Scientist: A helix of our target, a Chlorobiaceae nucleotidyltransferase, displays a phenylalanine within a hydrophobic patch bordered by charged loops.

The target is MTSRLLHALEIIVNWLDKQRVPYMIFGGIANSIYGNPRQTFDIDVKISVPSGKNRADFIGQLASVATLLPEKPLRFITETSVLPVTVHDVRIDLVFAQLPFEEQAIARSRSKQFFSVTMKVCGVDDFILQKAVSSRQKDWDDIETVIGLQKENIDWKYLLQHCQELSDFLSDSTIVTRIQNMR

The starting nanobody is QVQLQESGGGLVQAGGSLRLSCAASERFEYEYTMGWFRQGPGKEREFAAAIDDDGDNTYYADSVKGRFTISRDNDKNTVYLQMNSLKPDDTAVYYCAAIFERGGLLMRKAEFFKYWGQGTQVTVSS

This is the structural model for those sequences.
Amino acid sequence: MTSRLLHALEIIVNWLDKQRVPYMIFGGIANSIYGNPRQTFDIDVKISVPSGKNRADFIGQLASVATLLPEKPLRFITETSVLPVTVHDVRIDLVFAQLPFEEQAIARSRSKQFFSVTMKVCGVDDFILQKAVSSRQKDWDDIETVIGLQKENIDWKYLLQHCQELSDFLSDSTIVTRIQNMR
Amino acid sequence: QVQLQESGGGLVQAGGSLRLSCAASERFEYEYTMGWFRQGPGKEREFAAAIDDDGDNTYYADSVKGRFTISRDNDKNTVYLQMNSLKPDDTAVYYCAAIFERGGLLMRKAEFFKYWGQGTQVTVSS
């Protein structure tokens, strides 16, 4: 873990808090908090910013603290729902929430301390839920590890309910079945 | 502004094979999932197959599992759909599509794909 990564993390989360933008840290940093730590070079942040003028204003204000990577940021967000930036040469992907369950995950995020930085992090149940849509065995290995390490911190009623909803939405009953079998 | 162009459609007898290609106008700089959707006569567009940016994750609709294989060649910016054991019910316009997606949730639902090709007709005669 480099001091550069932690410095960039502190800058972006403090800025998002100052702007009162709902957010949560997810991805590799969240995996390091809940599971077995792995080397992480990038910061993944999910944010809630309504489309239209709010996103244009957000981009304009963000440019004061970050270097925007796309040539046309608003178009890039419209096409991808992501705004990649750098802060002190650290890559940050700002992912704009698209689905109600993503907005719910942000609302359920937890304050966690990661080394010297206090930040909002995806809750463990929502972390598992987001990984459960993957077909990669590595992601399912991560889920199993997190379930084993987090034990009583998992809200199984919430997790299984939303795994069932994902299974129905994606027409893939293996999602809920695999999670149930890990209980 | 990536543009997608399908090719390889045509007329084939039941039991036959076709290989569809989808060429992207430029290399994707970011992690893009590519997929195939199809729309039969009088039907809604439906998911057929998808593959993530490095090829590790592939997904298939139940109606095509075991018969269709999706693959990609990132050096050529091209995705392929190998269609074997074709049935008259496979008759459709096949559309290539792409989405920037991390996590796989959105890669099976047409409404979330942002880039679409023009479509190529596949007709399977009995």
């Amino acid at each position: 873990m480099t001091s550069r990564l932690l410095h960039a993390l502190e800058i972006i989360v403090n800025w998002l808090d100052k702007q009162r933008v709902p957010y949560m840290i997810f991805g590799g940093i969240a995996n390091s908090i809940y599971g077995n730590p792995r080397q992480t070079f990038d910061i993944d942040v999910k944010i809630s910013v309504p489309s239209g003028k709010n996103r244009a204003d957000f981009i304009g204000q963000l440019a004061s603290v970050a270097t925007l990577l796309p040539e046309k940021p608003l178009r890039f967000i419209t096409e991808t729902s992501v705004l990649p930036v750098t802060v002190h040469d650290v890559r940050i992907d700002l992912v704009f929430a698209q689905l109600p369950f993503e907005e719910q995950a942000i609302a359920r995020s937890r304050s966690k301390q990661f080394f010297s930085v206090t930040m909002k992090v995806c809750g463990v149940d929502d972390f598992i839920l987001q990984k459960a849509v993957s077909s990669r065995q590595k992601d399912w290995d991560d889920i199993e590890t997190v379930i084993g390490l987090q034990k009583e911190n998992i809200d199984w009623k919430y997790l299984l309910q939303h795994c069932q909803e994902l299974s129905d939405f994606l027409s893939d009953s293996t999602i809920v079945t695999r999670i149930q079998n890990m209980r | 502004q990536v543009q997608l162009q399908e090719s390889g459609g045509g007329l084939v007898q039941a039991g036959g094979s076709l290989r569809l290609s989808c060429a992207a106008s430029e290399r994707f700089e970011y992690e893009y999932t590519m997929g195939w959707f199809r729309q039969g006569p009088g039907k809604e567009r439906e998911f057929a197959a998808a593959i993530d940016d490095d090829g590790d994750n592939t997904y298939y609709a139940d109606s095509v599992k075991g018969r269709f294989t999706i693959s990609r060649d990132n050096d050529k910016n091209t995705v392929y759909l190998q269609m074997n054991s074709l049935k008259p019910d496979d008759t459709a316009v096949y559309y290539c599509a792409a989405i920037f997606e991390r996590g796989g949730l959105l890669m099976r639902k047409a409404e979330f794909f942002k880039y679409w090709g023009q479509g190529t007709q596949v007709t399977v005669s009995s």

With each chain numbered sequentially, how do they meet?

Colleague: That phenylalanine, target Phe169, meets binder Leu105, Lys109 and Phe112 in CDR3. Binder Arg108 pairs with target Asp172, while CDR2 hydrogen-bonds to the loop around target Ser135. All structures and outcomes here are computed predictions, untested by experiment.

Scientist: That design is our template until a variant improves on it. What if binder threonine 58 goes to arginine and arginine 108 to isoleucine?

Colleague: Predicted binding is weaker, with no reliable placement. Thr58 in CDR2 only grazes target Ser135, whereas Arg108 rests on target Leu170 and makes a salt bridge that isoleucine cannot. That loss may matter, though either mutation could contribute.

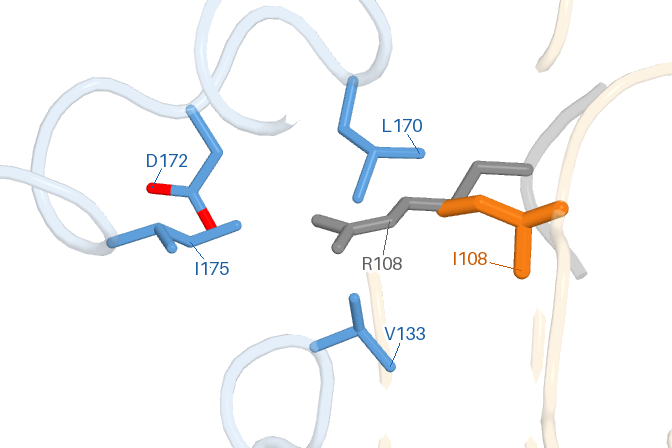
Arginine 108 (gray) to isoleucine (orange), overlaid on the template pose, with target Leu170 and Asp172 in blue. Each close-up shows one of several predicted models, with close polar atoms joined by dashes; only those that persist from model to model count as bonds in the text.

Scientist: And glycine 103 to tryptophan with leucine 105 to isoleucine?

Colleague: Predicted binding is essentially unchanged, so the template stays. In CDR3, tryptophan reaches target Phe26 and Val95, while isoleucine keeps most of leucine's partners but loses target Leu99. Gain and loss may cancel.

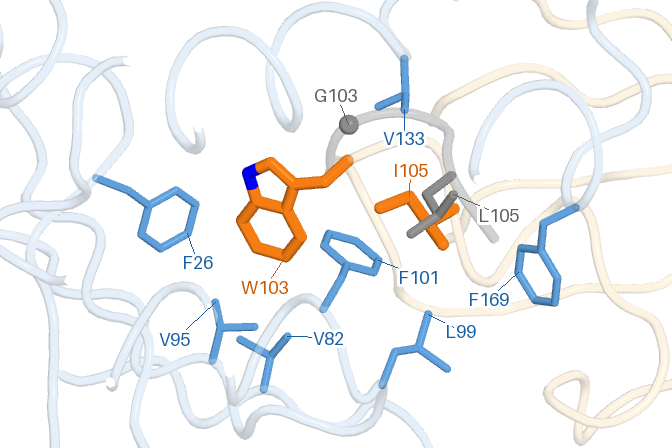
Glycine 103 to tryptophan and leucine 105 to isoleucine, with target Phe26, Val95, Leu99 and Phe169.

Scientist: What about threonine 33 to tyrosine and lysine 114 to arginine?

Colleague: They are predicted to boost binding, and both enter the template. Where lysine only brushes the target, Arg114 in CDR3 hydrogen-bonds to target Thr78's backbone and lies against Glu79, perhaps through its longer reach. Binder Arg108 gains a bond to target Val133's backbone. Position 33 in CDR1 makes no lasting contact either way, but could act indirectly.

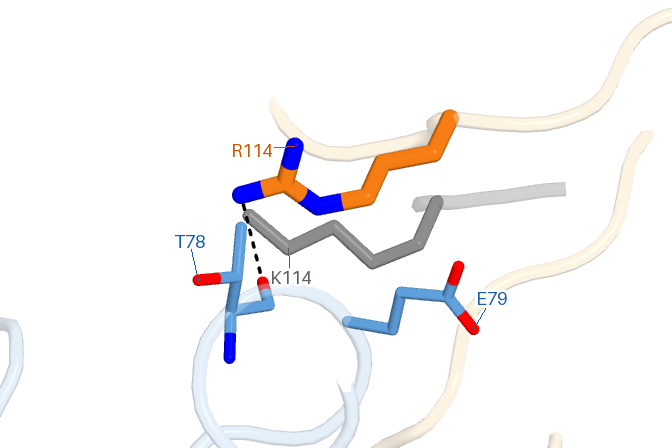
Lysine 114 to arginine, with target Thr78 and Glu79.

Scientist: Tyrosine 59 to phenylalanine, together with leucine 106 to glycine?

Colleague: Predicted binding is much weaker, and the pose is uncertain. Tyr59 in CDR2 hydrogen-bonds to target Val133's backbone, and Leu106 in CDR3 covers target Leu99. Phenylalanine lacks the hydroxyl, while glycine removes the packing and may loosen the loop.

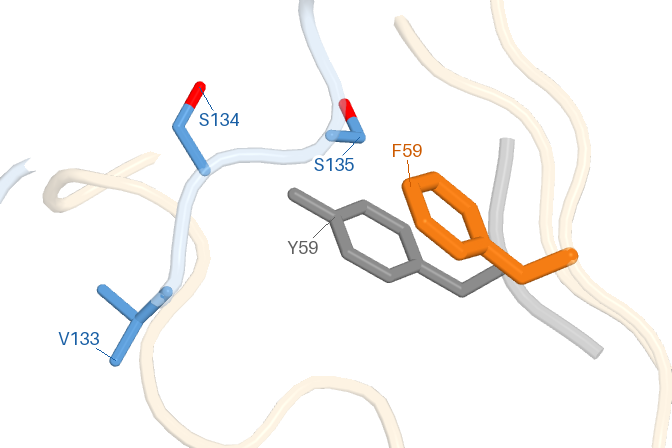
Tyrosine 59 to phenylalanine, with target Val133, Ser134 and Ser135.

Scientist: How about tyrosine 30 to aspartate and tyrosine 59 to histidine?

Colleague: They are predicted to destabilize the complex greatly, leaving no dependable pose. Tyr30 in CDR1 lies against target Phe76, Thr80 and Val82 and hydrogen-bonds to Asp93, which another aspartate could repel. Histidine may be too short to replace Tyr59's bond.

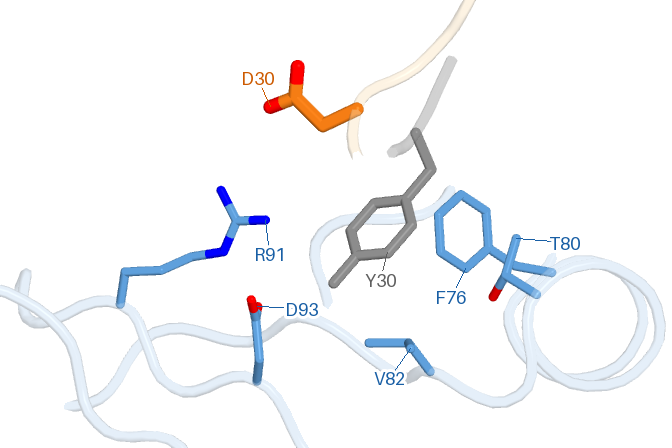
Tyrosine 30 to aspartate, overlaid on the template pose, with target Phe76, Val82 and Asp93.

Scientist: Phenylalanine 100 to methionine, with arginine 108 to asparagine?

Colleague: Predicted binding falls sharply, and the nanobody has no settled position. Methionine removes the CDR3 ring lying on target Glu79 and Thr80, and neutral asparagine cannot keep the salt bridge to target Asp172. Both plausibly contribute.

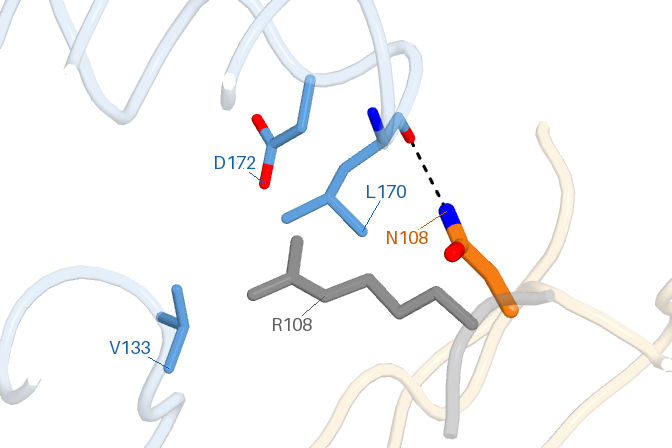
Arginine 108 to asparagine, with target Val133, Leu170 and Asp172.

Scientist: What follows from leucine 105 to valine and arginine 114 to glycine?

Colleague: Much weaker predicted binding, without a trustworthy pose. Leu105 spans target Leu99, Phe101, Phe169 and Leu170, a patch valine may underfill. Glycine also forfeits Arg114's contacts with target Thr78 and Glu79.

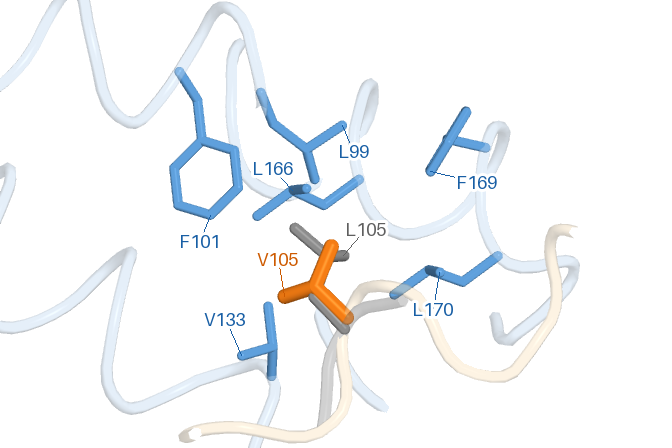
Leucine 105 to valine, with target Leu99, Phe101, Phe169 and Leu170.

Scientist: And asparagine 57 to serine with leucine 106 to valine?

Colleague: This pair is predicted to stabilize the complex and is carried forward. Ser57 in CDR2 hydrogen-bonds to target Arg136 instead of Ser135, and Val106 leaves target Leu99 to skim Val133. The pose shifts: binder Glu101 pairs with target Arg136, and binder Arg102 trades salt bridges with target Asp44 and Asp93 for contacts with Ser81 and the Phe96 backbone. The smaller side chains may permit this reseating.

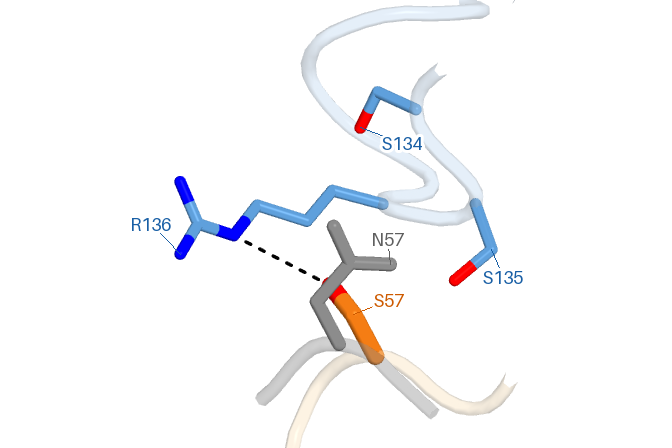
Asparagine 57 to serine, with target Ser135 and Arg136.

Scientist: Glutamate 101 to serine, plus glycine 103 to tyrosine?

Colleague: These CDR3 mutations are predicted to diminish binding severely, and no clear pose emerges. Serine gives up the salt bridge to target Arg136, while tyrosine may crowd target Phe26, Val82 and Val95, which glycine scarcely meets.

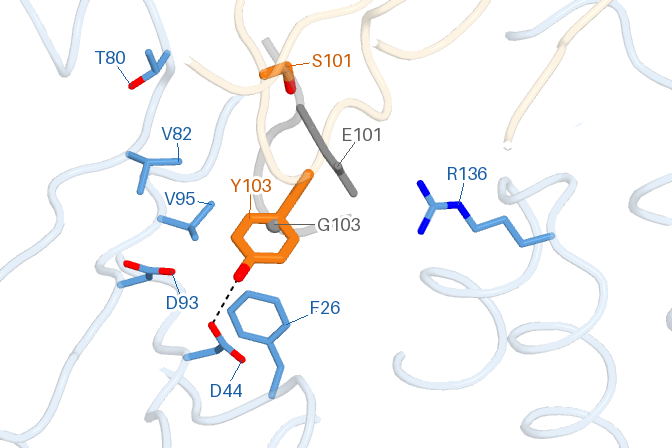
Glutamate 101 to serine and glycine 103 to tyrosine, with target Phe26, Val95 and Arg136.

Scientist: Suppose glycine 103 to tyrosine comes with methionine 107 to phenylalanine?

Colleague: Predicted binding is again far weaker, with placement unresolved. Met107 in CDR3 nestles against target Leu99, Phe101 and Phe169, where a rigid ring may fit less well than a flexible chain. The tyrosine could also be responsible.

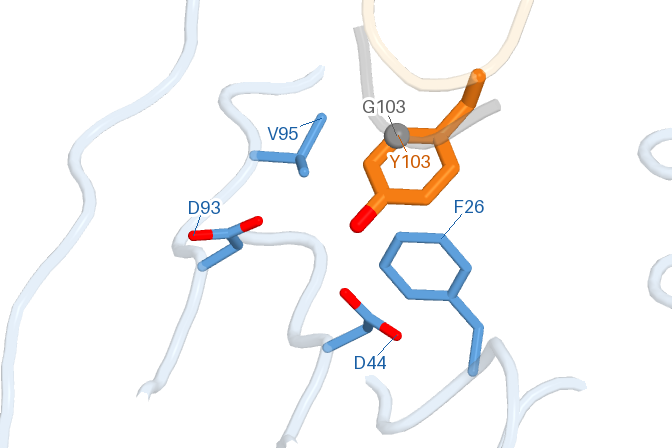
Glycine 103 to tyrosine, overlaid on the template pose, with target Phe26 and Val95.

Scientist: And glycine 103 to tyrosine with valine 106 to leucine?

Colleague: Predicted binding is weaker. Tyrosine does settle against target Phe26 and Val95, but leucine hardly reaches target Leu99. The pose moves, breaking links from binder Tyr30, Asp52 and Thr58 to target Asp93, Arg136 and Ser135, respectively, which may outweigh the new packing.

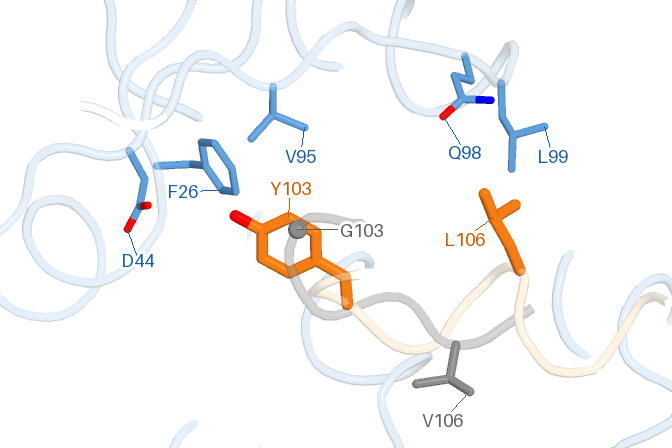
Glycine 103 to tyrosine and valine 106 to leucine, with the template overlaid on the new pose near target Phe26, Val95 and Leu99.

Scientist: What of arginine 108 to threonine and arginine 114 to lysine?

Colleague: The complex is predicted to be far less stable, with no convincing arrangement. Threonine lacks the reach and charge with which Arg108 engages target Val133, Leu170 and Asp172. Arg114 now only grazes target Glu79, so position 108 seems the likelier cause.

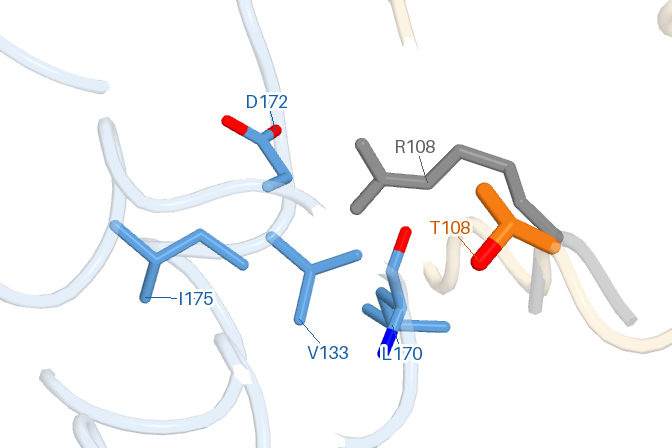
Arginine 108 to threonine, overlaid on the template pose, with target Val133, Leu170 and Asp172.

Scientist: Tyrosine 30 to histidine, alongside valine 106 to tryptophan?

Colleague: That variant has much weaker predicted binding and cannot be placed reliably. Histidine may not reproduce Tyr30's contacts with target Phe76, Val82 and Asp93, and tryptophan may be too bulky where valine just reaches target Val133.

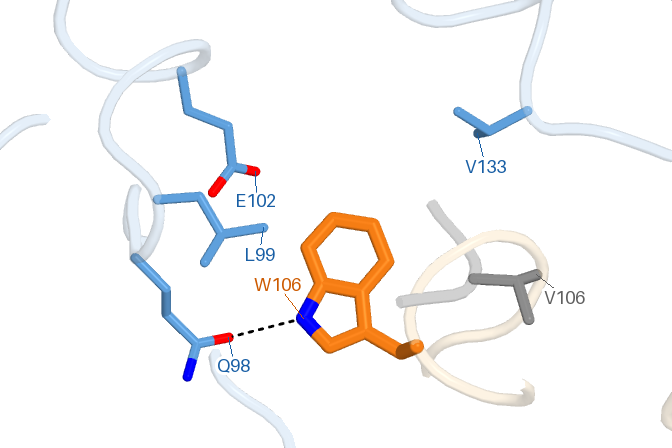
Valine 106 to tryptophan, with target Gln98, Leu99, Glu102 and Val133.

Scientist: How about glutamate 101 to serine with phenylalanine 113 to alanine?

Colleague: Predicted binding is stronger, making this the template. Serine loses the salt bridge to target Arg136 and only brushes Val82, while position 113 in CDR3 has no steady contact before or after. These contacts do not explain the gain.

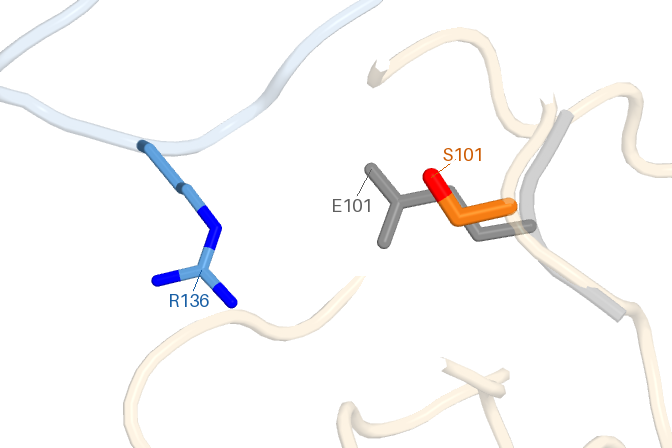
Glutamate 101 to serine, with target Arg136.

Scientist: And valine 106 to leucine with methionine 107 to serine?

Colleague: They are predicted to diminish binding greatly. Leucine regains target Leu99, but small, polar serine abandons methionine's hold on target Leu99, Phe169 and Leu170, plausibly the larger effect. Binder Tyr59 and Asp62 also lose bonds to the target backbone.

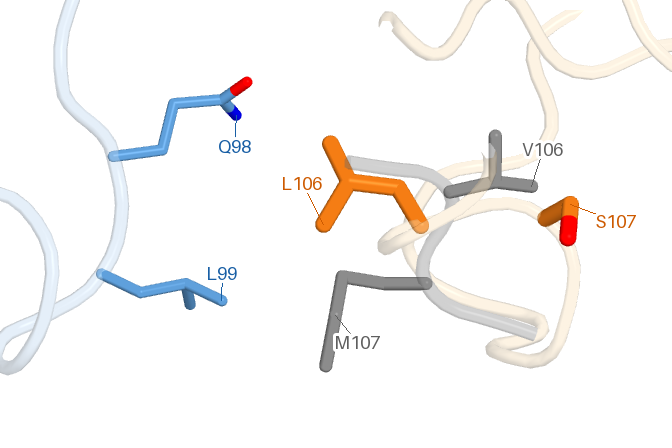
Valine 106 to leucine and methionine 107 to serine, with the template overlaid on the new pose near target Gln98 and Leu99.

Scientist: Which design comes out best?

Colleague: It combines threonine 33 to tyrosine, asparagine 57 to serine, glutamate 101 to serine, leucine 106 to valine, phenylalanine 113 to alanine and lysine 114 to arginine. Predicted binding is much stronger than at the start, with moderate confidence in the interface.

Its sequence is QVQLQESGGGLVQAGGSLRLSCAASERFEYEYYMGWFRQGPGKEREFAAAIDDDGDSTYYADSVKGRFTISRDNDKNTVYLQMNSLKPDDTAVYYCAAIFSRGGLVMRKAEFARYWGQGTQVTVSS

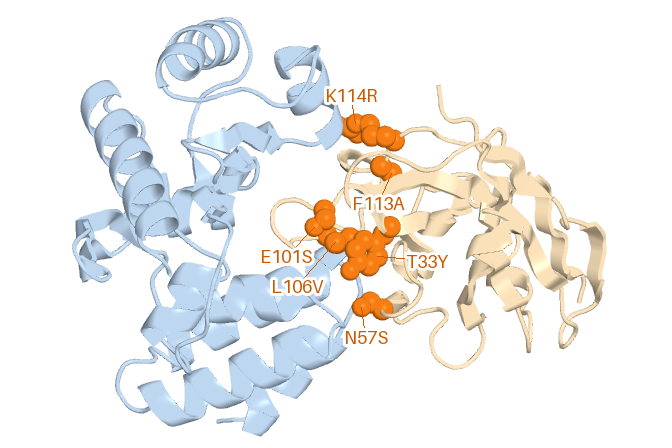
The final complex, with the target pale blue, the binder pale orange and mutated side chains as orange spheres.

Scientist: So what does this target want from a binder?

Colleague: The predictions favor hydrophobic Leu105, Met107 and Phe112 over the target's Leu99, Phe101 and Phe169 patch, and aromatic Tyr30 and Phe100 against target Phe76 and Thr80. They favor complementary charges around these, with binder Arg108 and Lys65 at target Asp172, binder Asp52 at target Arg136, and binder Arg102 at target Glu102. Binder Tyr59 and Asp62 add hydrogen bonds to the target backbone.

Since mutations come in pairs, individual preferences remain inferences. Still, the predictions argue against shortening binder side chains 105 or 107, neutralizing Arg108, replacing Tyr30 or Tyr59, or, in the final pose, adding bulk at 103 or 106.